The target is a cytosolic protein from Tumebacillus, numbered along the chain shown: MPRHIYNESYEECRSRFVTLVTDYCQYDLVVNYTSHFYGKALILHVQTKRFGVFDIHEVRDLQLLCDKLGIANLEDAQIVSDYLEDVMPTVYKTHEI
The starting binder, a nanobody also numbered sequentially along its chain, is the first parent: QVQLVESGGGLVQAGGSLRLSCAASGRILKIYAAGWFRQAPGKEREFVAVVLWIDGDADYAHSVKGRFTISRDNAKNTVYLQMNSLKPEDTAVYYCAVDAKDIDGKYGVYWGQGTQVTVSS

A model of the two together, with the target as the first chain:
């Protein structure tokens, strides 16, 4: 066992790749539906190389999206939020209810 | 309010097919996703299938993959479960669930009352 590996596992999961284009810029996002974050999704913003772990309530928080993903402004954050709500509903994760 | 009505359950021979329907009605502003769950006697409720409303993307429990197909009709606010190659192990009460925003802007997961599926050998 390699030194410094405390825990390791393998997971097959789905990822969603999307490009959103606003009046201000382009957002390439990856939404990874992993079980490692206890019902939250891993979301990567390719252009800023920033990522966060979000549940459905957190994706509705526009300031949090700006802060964690480097979204350019609140108008763009609203567009990103509306998209994320469509692809991260609670029922999609209901096997954890 | 929001109401879910399941239909299409019943008794069927092993190897047969059934199609379940679940219609959502009432004070709905937007549906985000719908799913099917099932509970056999003496067992915990388990996930069967889920579909995203925006594009129809679907996912399945391993035990039903390749045999069951979930779909939705956006215009009718209805989700379907086509169940093929049924096995006695599929015998359960099947529940639909819908993730929606009501007209007051409140988010919720709404459940149907369930429909019995019985697969005889």
């Amino acid at each position: 066992m390699p030194r410094h590996i405390y825990n390791e596992s393998y997971e097959e999961c789905r990822s969603r790749f999307v490009t959103l284009v606003t009046d201000y810029c382009q957002y390439d996002l990856v939404v990874n539906y992993t079980s490692h974050f206890y019902g939250k999704a891993l979301i990567l913003h390719v252009q800023t190389k920033r990522f966060g772990v979000f549940d459905i309530h957190e994706v509705r928080d526009l300031q949090l999206l700006c802060d964690k993903l480097g979204i350019a402004n609140l108008e763009d954050a609203q567009i990103v939020s509306d998209y994320l709500e469509d692809v991260m509903p609670t029922v999609y994760k209901t096997h954890e209810i | 309010q929001v109401q879910l009505v399941e239909s299409g359950g019943g008794l069927v021979q092993a190897g047969g097919s059934l199609r379940l329907s679940c219609a959502a009605s009432g004070r709905i502003l937007k549906i985000y996703a719908a799913g099917w769950f099932r509970q056999a006697p003496g067992k915990e409720r388990e996930f069967v299938a889920v579909v995203l409303w925006i594009d129809g993307d679907a996912d399945y429990a391993h035990s039903v993959k390749g045999r069951f197909t979930i779909s939705r009709d956006n215009a009718k606010n209805t989700v379907y479960l086509q169940m093929n190659s049924l096995k006695p192990e599929d015998t359960a009460v099947y529940y639909c669930a819908v993730d929606a925003k009501d007209i007051d802007g409140k988010y919720g997961v709404y459940w149907g009352q369930g429909t019995q599926v019985t697969v005889s050998s």

Every structure and every outcome described here is computed, not measured, so all statements about binding are predictions.

## Trial 1: Leu52Tyr and Val109Tyr

The first candidate carries Leu52Tyr in CDR2 and Val109Tyr in CDR3, and it scores far below the parent, which stays in place. In the parent, Leu52 rests against the target's Pro89 and Tyr92, while Val109 covers Thr90 and Val91. The model cannot place the candidate with confidence, so no new contacts can be read. Tyrosine is much larger than either original residue, and crowding at one or both positions is a plausible cause.

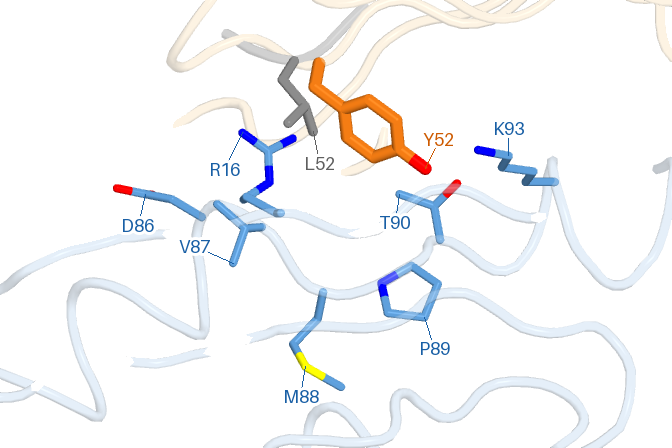
Leu52Tyr, with the old side chain in gray, the new one in orange and target residues, including Pro89 and Tyr-facing neighbors Val87 and Thr90, in blue. In every panel, a dashed line is a polar contact in that particular model; the text goes by what most predictions agree on, which may be fewer bonds.

## Trial 2: Ala58Leu and Asp59Asn

Two neighboring CDR2 mutations, Ala58Leu and Asp59Asn, make up this candidate. Predicted affinity falls steeply, and the parent is kept. Ala58 uses its backbone to hydrogen-bond the target's Arg14, and Asp59 lies against the same arginine. Neither contact can be traced in the candidate, whose pose is uncertain. Leucine's added bulk may disturb this stretch, but the pair leaves the blame unassigned.

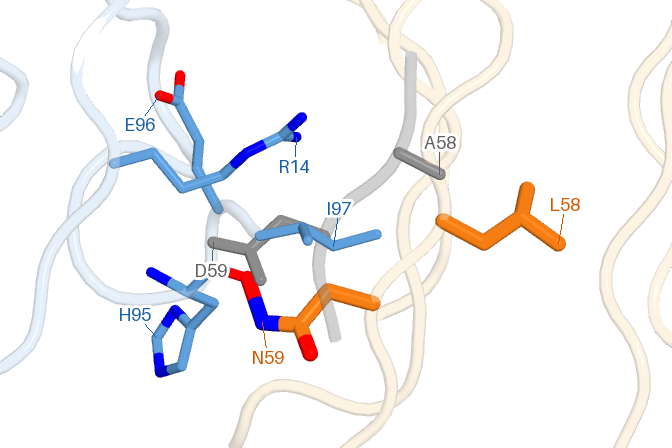
Ala58Leu and Asp59Asn, shown with target residues Arg14, His95, Glu96 and Ile97.

## Trial 3: Asp55Gly

Asp55Gly, in CDR2, is tested alone. It is predicted to weaken binding greatly, so the parent remains. Asp55 forms a salt bridge with the target's Arg16, which lies in a strand. Glycine has no side chain to carry a charge, so it cannot make that pairing. Losing the salt bridge is the likely reason for the drop, and the model finds no dependable pose for the candidate.

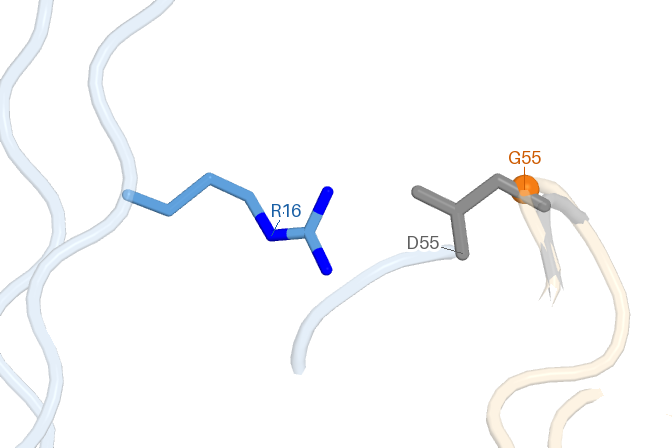
Asp55Gly laid onto the earlier design's pose, near the target's Arg16.

## Trial 4: Ile54Tyr

The next mutation is Ile54Tyr, also in CDR2. The candidate is more likely to bind, by the model, and becomes the new parent. Ile54 touches only Asp86 on the target; Tyr54 reaches Tyr83, Asp86 and Val87, all in helices. Nearby, binder Tyr32 gains contact with Asp86, and Asp57 gains a hydrogen bond to Tyr92 while giving up its salt bridge with Arg16. The larger aromatic ring probably helps by covering more of the helical surface.

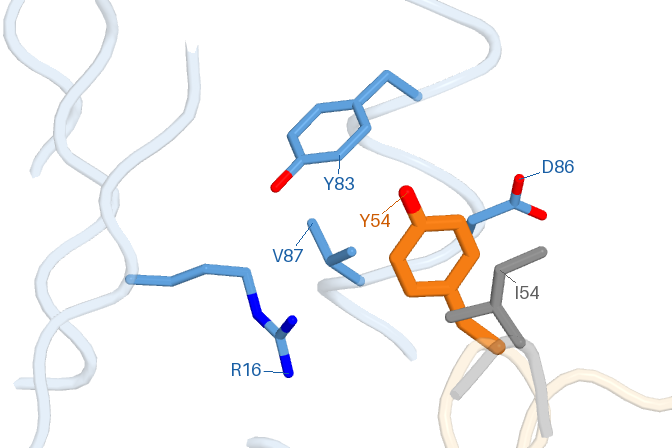
Ile54Tyr beside target residues Arg16, Tyr83, Asp86 and Val87.

## Trial 5: Asp59Gln and Asp99Glu

This candidate combines Asp59Gln in CDR2 with Asp99Glu in CDR3. It scores above the parent and replaces it. Asp59 had hydrogen-bonded to the target's His95; Gln59 instead lies against Arg14 and Tyr92 and hydrogen-bonds the backbone of Tyr92. Glu99 keeps the hydrogen bonds to the backbone of Thr90 and Val91 and adds one to Thr90 itself. Elsewhere, binder Lys101 gains a salt bridge with Glu85, while Tyr107 loses its hydrogen bond to that residue. Both new side chains are longer by one carbon, which may improve their reach, though their separate contributions are unknown.

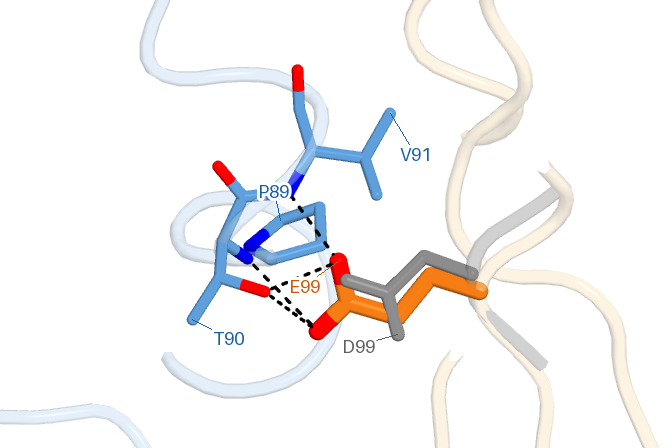
Asp99Glu, with target residues Pro89, Thr90 and Val91.

## Trial 6: Val50Ile

Val50Ile is a small change in CDR2, adding a single carbon. It is expected to hurt badly, and the parent stays. Both valine and isoleucine touch the target's Val91 and Tyr92. The one recorded loss is elsewhere: binder Gln59 no longer hydrogen-bonds the backbone of Tyr92. Slight crowding could be responsible, but the contacts do not explain so large a fall.

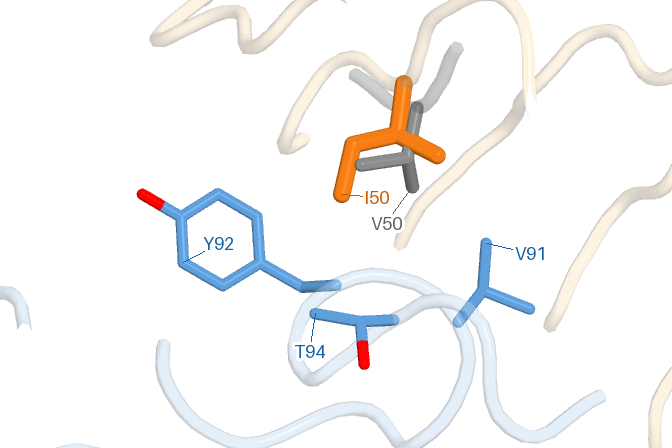
Val50Ile against target residues Val91, Tyr92 and Thr94.

## Trial 7: Tyr107Ile and Val109Phe

Here two CDR3 mutations arrive together, Tyr107Ile and Val109Phe. The pair is predicted to strengthen binding, and the candidate becomes the parent. Tyr107 had touched the target's Ile56 and Arg60; Ile107 meets Ile56, His57, Arg60 and Glu85. Position 109 moves from contact with Val91 to contact with Thr90 and Ile97. Binder Tyr32 also gains a hydrogen bond to Glu85, and the backbone of Gly105 gains one to Arg60. The broader nonpolar contact may help, but the gain belongs to the pair.

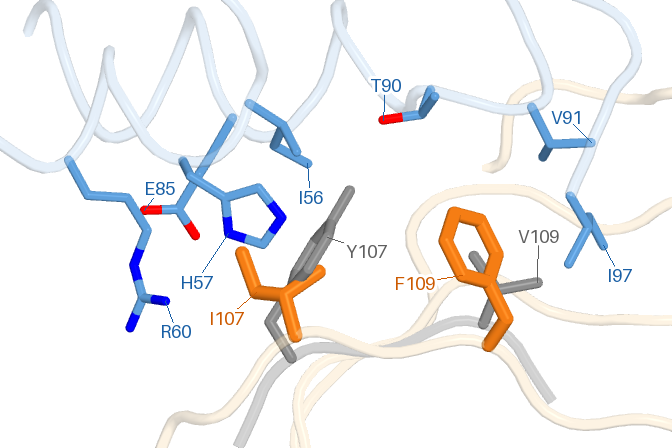
Tyr107Ile and Val109Phe among target residues Ile56, His57, Arg60, Glu85, Thr90, Val91 and Ile97.

## Trial 8: Val50Tyr

Position 50 in CDR2 is changed again, now by Val50Tyr. Predicted affinity drops far below that of the parent, which is retained. Tyr50 still touches the target's Val91 and Tyr92, as valine does. Around it, however, binder Tyr32 loses Asp86, and Phe37 loses both His95 and Ile97. A large ring in this small space probably pushes neighboring contacts out of place.

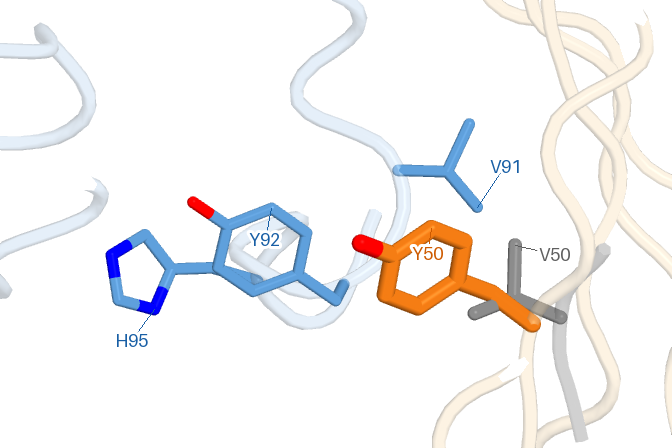
Val50Tyr near target residues Val91, Tyr92 and His95.

## Trial 9: Glu99His and Ile107Arg

Glu99His and Ile107Arg, both in CDR3, form this candidate. By the model it is much less likely to bind, and the parent is unchanged. Glu99 hydrogen-bonds Thr90 and the backbone of Thr90 and Val91; Ile107 nestles among Ile56, His57, Arg60 and Glu85. The candidate's own contacts are too uncertain to describe. Histidine lacks glutamate's acidic group, and Arg107 would bring positive charge close to the target's Arg60, so either mutation could contribute.

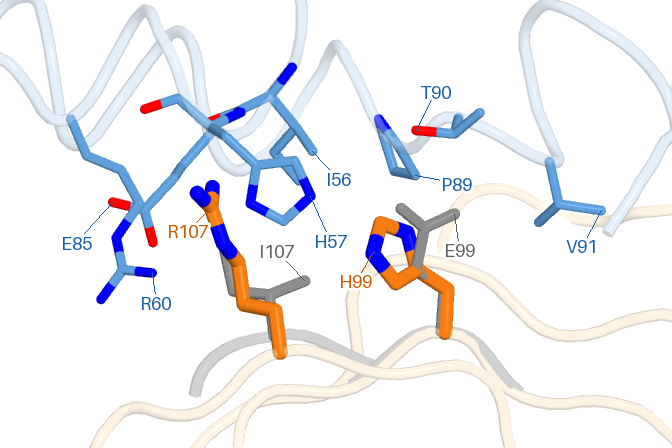
Glu99His and Ile107Arg laid onto the earlier design's pose, near target residues Ile56, Arg60, Glu85, Thr90 and Val91.

## Trial 10: Tyr32Phe and Glu99Ser

This candidate joins Tyr32Phe in CDR1 to Glu99Ser in CDR3. It scores far below the parent, which carries on. Tyr32 touches the target's Ile56, Glu85, Asp86 and Pro89 and hydrogen-bonds Glu85. Phenylalanine keeps the ring but not the hydroxyl, so that bond cannot form. Serine is shorter than glutamate and uncharged, making it a poor stand-in at Thr90 and Val91. Either loss may matter, and no reliable pose separates them.

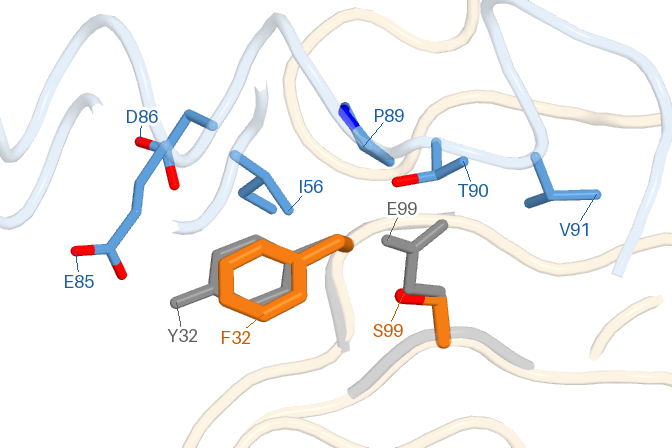
Tyr32Phe and Glu99Ser laid onto the earlier design's pose, with target residues Ile56, Glu85, Asp86, Pro89, Thr90 and Val91.

## Trial 11: Ala33Asp and Gln59Asp

Ala33Asp in CDR1 is paired with Gln59Asp in CDR2, which restores the starting residue at position 59. The combination is expected to hurt severely, so the parent stays. Ala33 sits against the target's Pro89, a nonpolar contact where a charged aspartate is likely to be a poor match. Gln59 touches Arg14 and His95 and hydrogen-bonds both His95 and the backbone of Tyr92. The candidate's pose is not trustworthy, and the two effects cannot be divided.

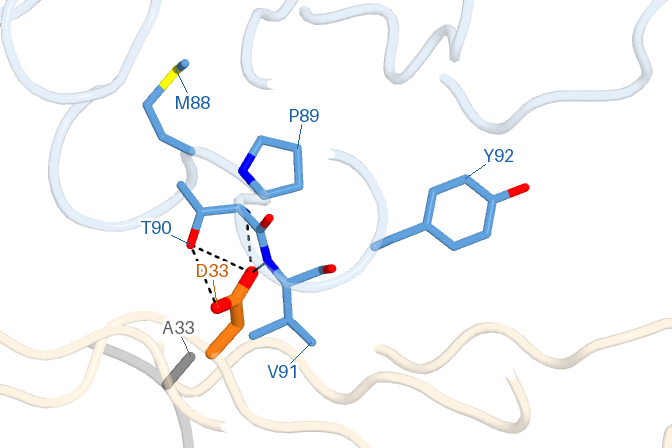
Ala33Asp beside target residues Met88, Pro89, Thr90, Val91 and Tyr92.

## Trial 12: Gln59Met and Ile107Tyr

Gln59Met in CDR2 comes with Ile107Tyr in CDR3, the latter restoring an earlier residue. Binding is predicted to weaken greatly, and the parent holds. Met59 still touches Arg14, Tyr92 and His95, but both of glutamine's hydrogen bonds disappear, as expected for a nonpolar side chain. Tyr107 keeps Ile56 and His57 but loses Arg60 and Glu85. The hydrogen bond from the backbone of Gly105 to Arg60 goes too. The two mutations remain entangled.

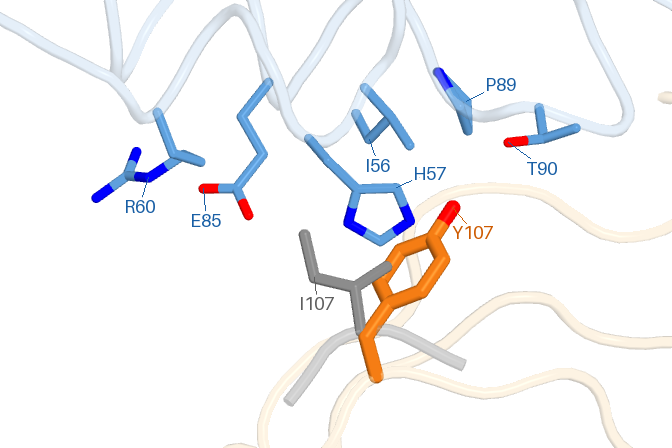
Ile107Tyr with target residues Ile56, His57, Arg60, Glu85, Pro89 and Thr90.

## Trial 13: Leu52Ile and Tyr54Ile

Two CDR2 mutations follow: Leu52Ile and Tyr54Ile, the second undoing the change from trial 4. Predicted affinity falls by a large margin, leaving the parent in place. Leu52 touches the target's Val87, Pro89 and Tyr92, whereas Ile52 keeps only Pro89. Ile54 retains Asp86 but loses Tyr83 and Val87. Binder Gln59 also loses its hydrogen bonds to His95 and the backbone of Tyr92. Reduced coverage by both side chains is a reasonable explanation.

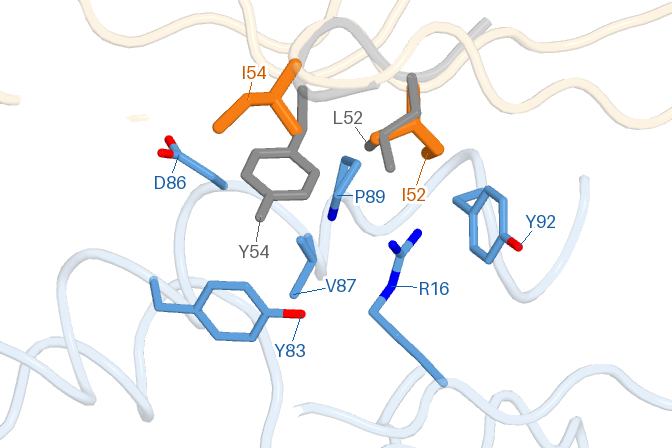
Leu52Ile and Tyr54Ile near target residues Arg16, Tyr83, Asp86, Val87, Pro89 and Tyr92.

## Trial 14: Glu99Met

Glu99Met changes CDR3 position 99 by itself. The candidate is far less likely to bind, by the model, and the parent remains. Glu99 touches Pro89 and Thr90 and hydrogen-bonds Thr90 and the backbone of Thr90 and Val91. Methionine is similar in length but has no acidic group. Loss of that polar pairing is the probable reason, although the candidate's pose is unclear.

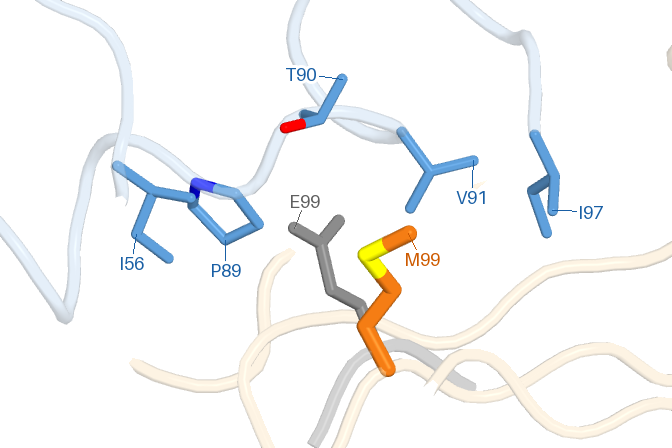
Glu99Met laid onto the earlier design's pose, near target residues Ile56, Pro89, Thr90, Val91 and Ile97.

## Trial 15: Asp57Lys and Phe109Pro

Asp57Lys in CDR2 and Phe109Pro in CDR3 are tried together. The candidate scores far below the parent, which is kept. Asp57 forms a salt bridge with the target's Arg14 and also touches and hydrogen-bonds Tyr92. Lysine reverses the charge and would tend to repel Arg14. Phe109 covers Thr90 and Ile97, and proline lacks its aromatic ring. Without a dependable pose, the shares of the two mutations stay unknown.

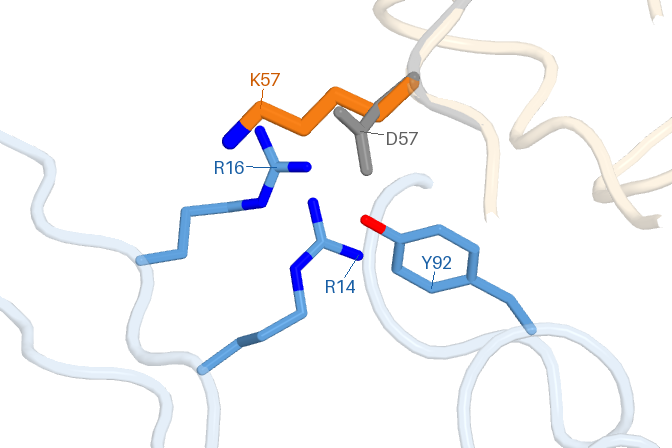
Asp57Lys laid onto the earlier design's pose, near target residues Arg14, Arg16 and Tyr92.

## Trial 16: Leu52Ile and Tyr54Phe

Leu52Ile returns in CDR2, this time with Tyr54Phe. The pair is predicted to weaken binding greatly, and the parent is retained. Leu52 touches Val87, Pro89 and Tyr92; Tyr54 touches Tyr83, Asp86 and Val87. Phenylalanine preserves the ring and loses only the hydroxyl, for which the parent shows no hydrogen bond. Leu52Ile is thus a suspect, but the contacts do not settle the matter.

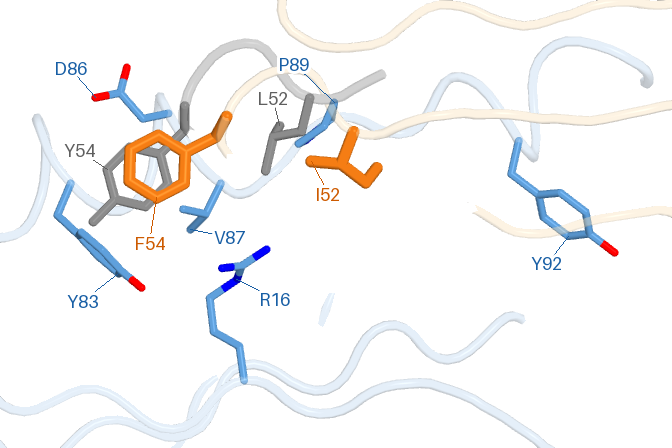
Leu52Ile and Tyr54Phe, with target residues Arg16, Tyr83, Asp86, Val87, Pro89 and Tyr92.

## Trial 17: Tyr32Arg and Gln59Asp

The last candidate has Tyr32Arg in CDR1 and Gln59Asp in CDR2. It is expected to hurt badly, and the parent stands. The whole binder shifts on the target. Arg32 touches Ile56 and Met88 and hydrogen-bonds the backbone of Met88 and Pro89, but Tyr32's contacts with Glu85 and Asp86 are gone. Asp59 forms a salt bridge with Lys93 in place of glutamine's bonds to His95 and the backbone of Tyr92. The new polar contacts apparently do not make up for those lost.

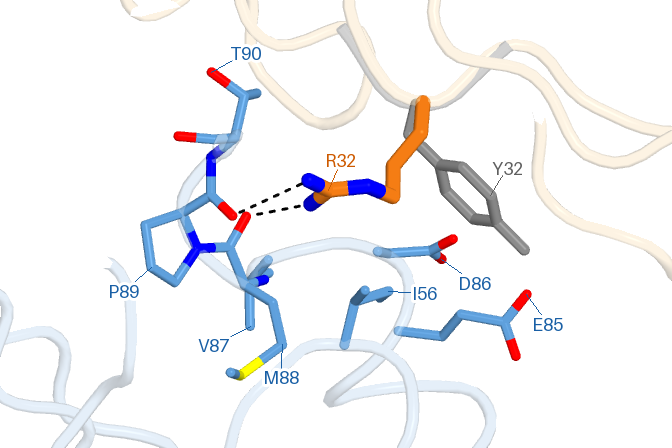
Tyr32Arg near target residues Ile56, Glu85, Asp86, Val87, Met88, Pro89 and Thr90.

## The final design

The best design overall is the candidate from trial 7, which differs from the start by Ile54Tyr, Asp59Gln, Asp99Glu, Tyr107Ile and Val109Phe. It scores far above the starting nanobody, and its modelled interface is confident: QVQLVESGGGLVQAGGSLRLSCAASGRILKIYAAGWFRQAPGKEREFVAVVLWYDGDAQYAHSVKGRFTISRDNAKNTVYLQMNSLKPEDTAVYYCAVEAKDIDGKIGFYWGQGTQVTVSS

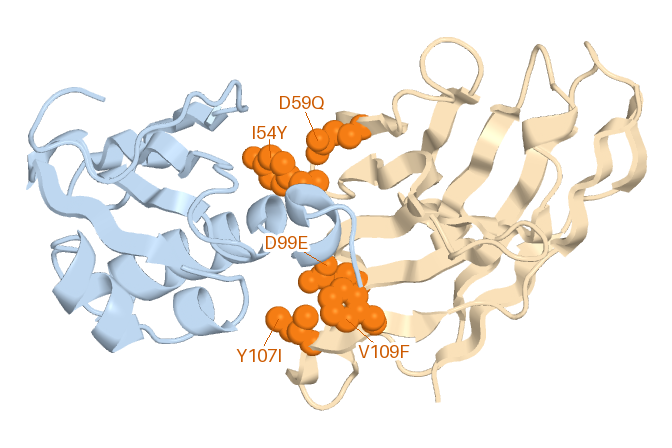
The whole final complex, with the target in pale blue, the binder in pale orange and the side chains that differ from the start as orange spheres.

## What this target wants from a binder

The predictions favor acids facing the target's arginines. Asp55 pairs with Arg16, and its loss alone is costly; Asp57 pairs with Arg14, though its reversal to lysine was tested only alongside another mutation. Position 99 favors glutamate, which bonds around Thr90 and Val91. Methionine fails there alone, while histidine and serine fail in pairs.

Between these polar points, the predictions favor closely fitted nonpolar contact. Position 50 calls for valine, since both isoleucine and tyrosine are predicted to be much worse. Leucine at 52 looks preferable to isoleucine or tyrosine, though it was never tested alone. At 54, tyrosine clearly improves on isoleucine in the starting background. Isoleucine at 107 and phenylalanine at 109 work as a pair, meeting Ile56, Arg60, Thr90 and Ile97.

Tyr32 and Gln59 seem to serve best as they are, combining surface contact with hydrogen bonds, but every later change to them came with a partner. The things to avoid are extra bulk at 50, loss of the acid at 55 or 99, and, more tentatively, positive charge at 57 or 107 and negative charge at 33.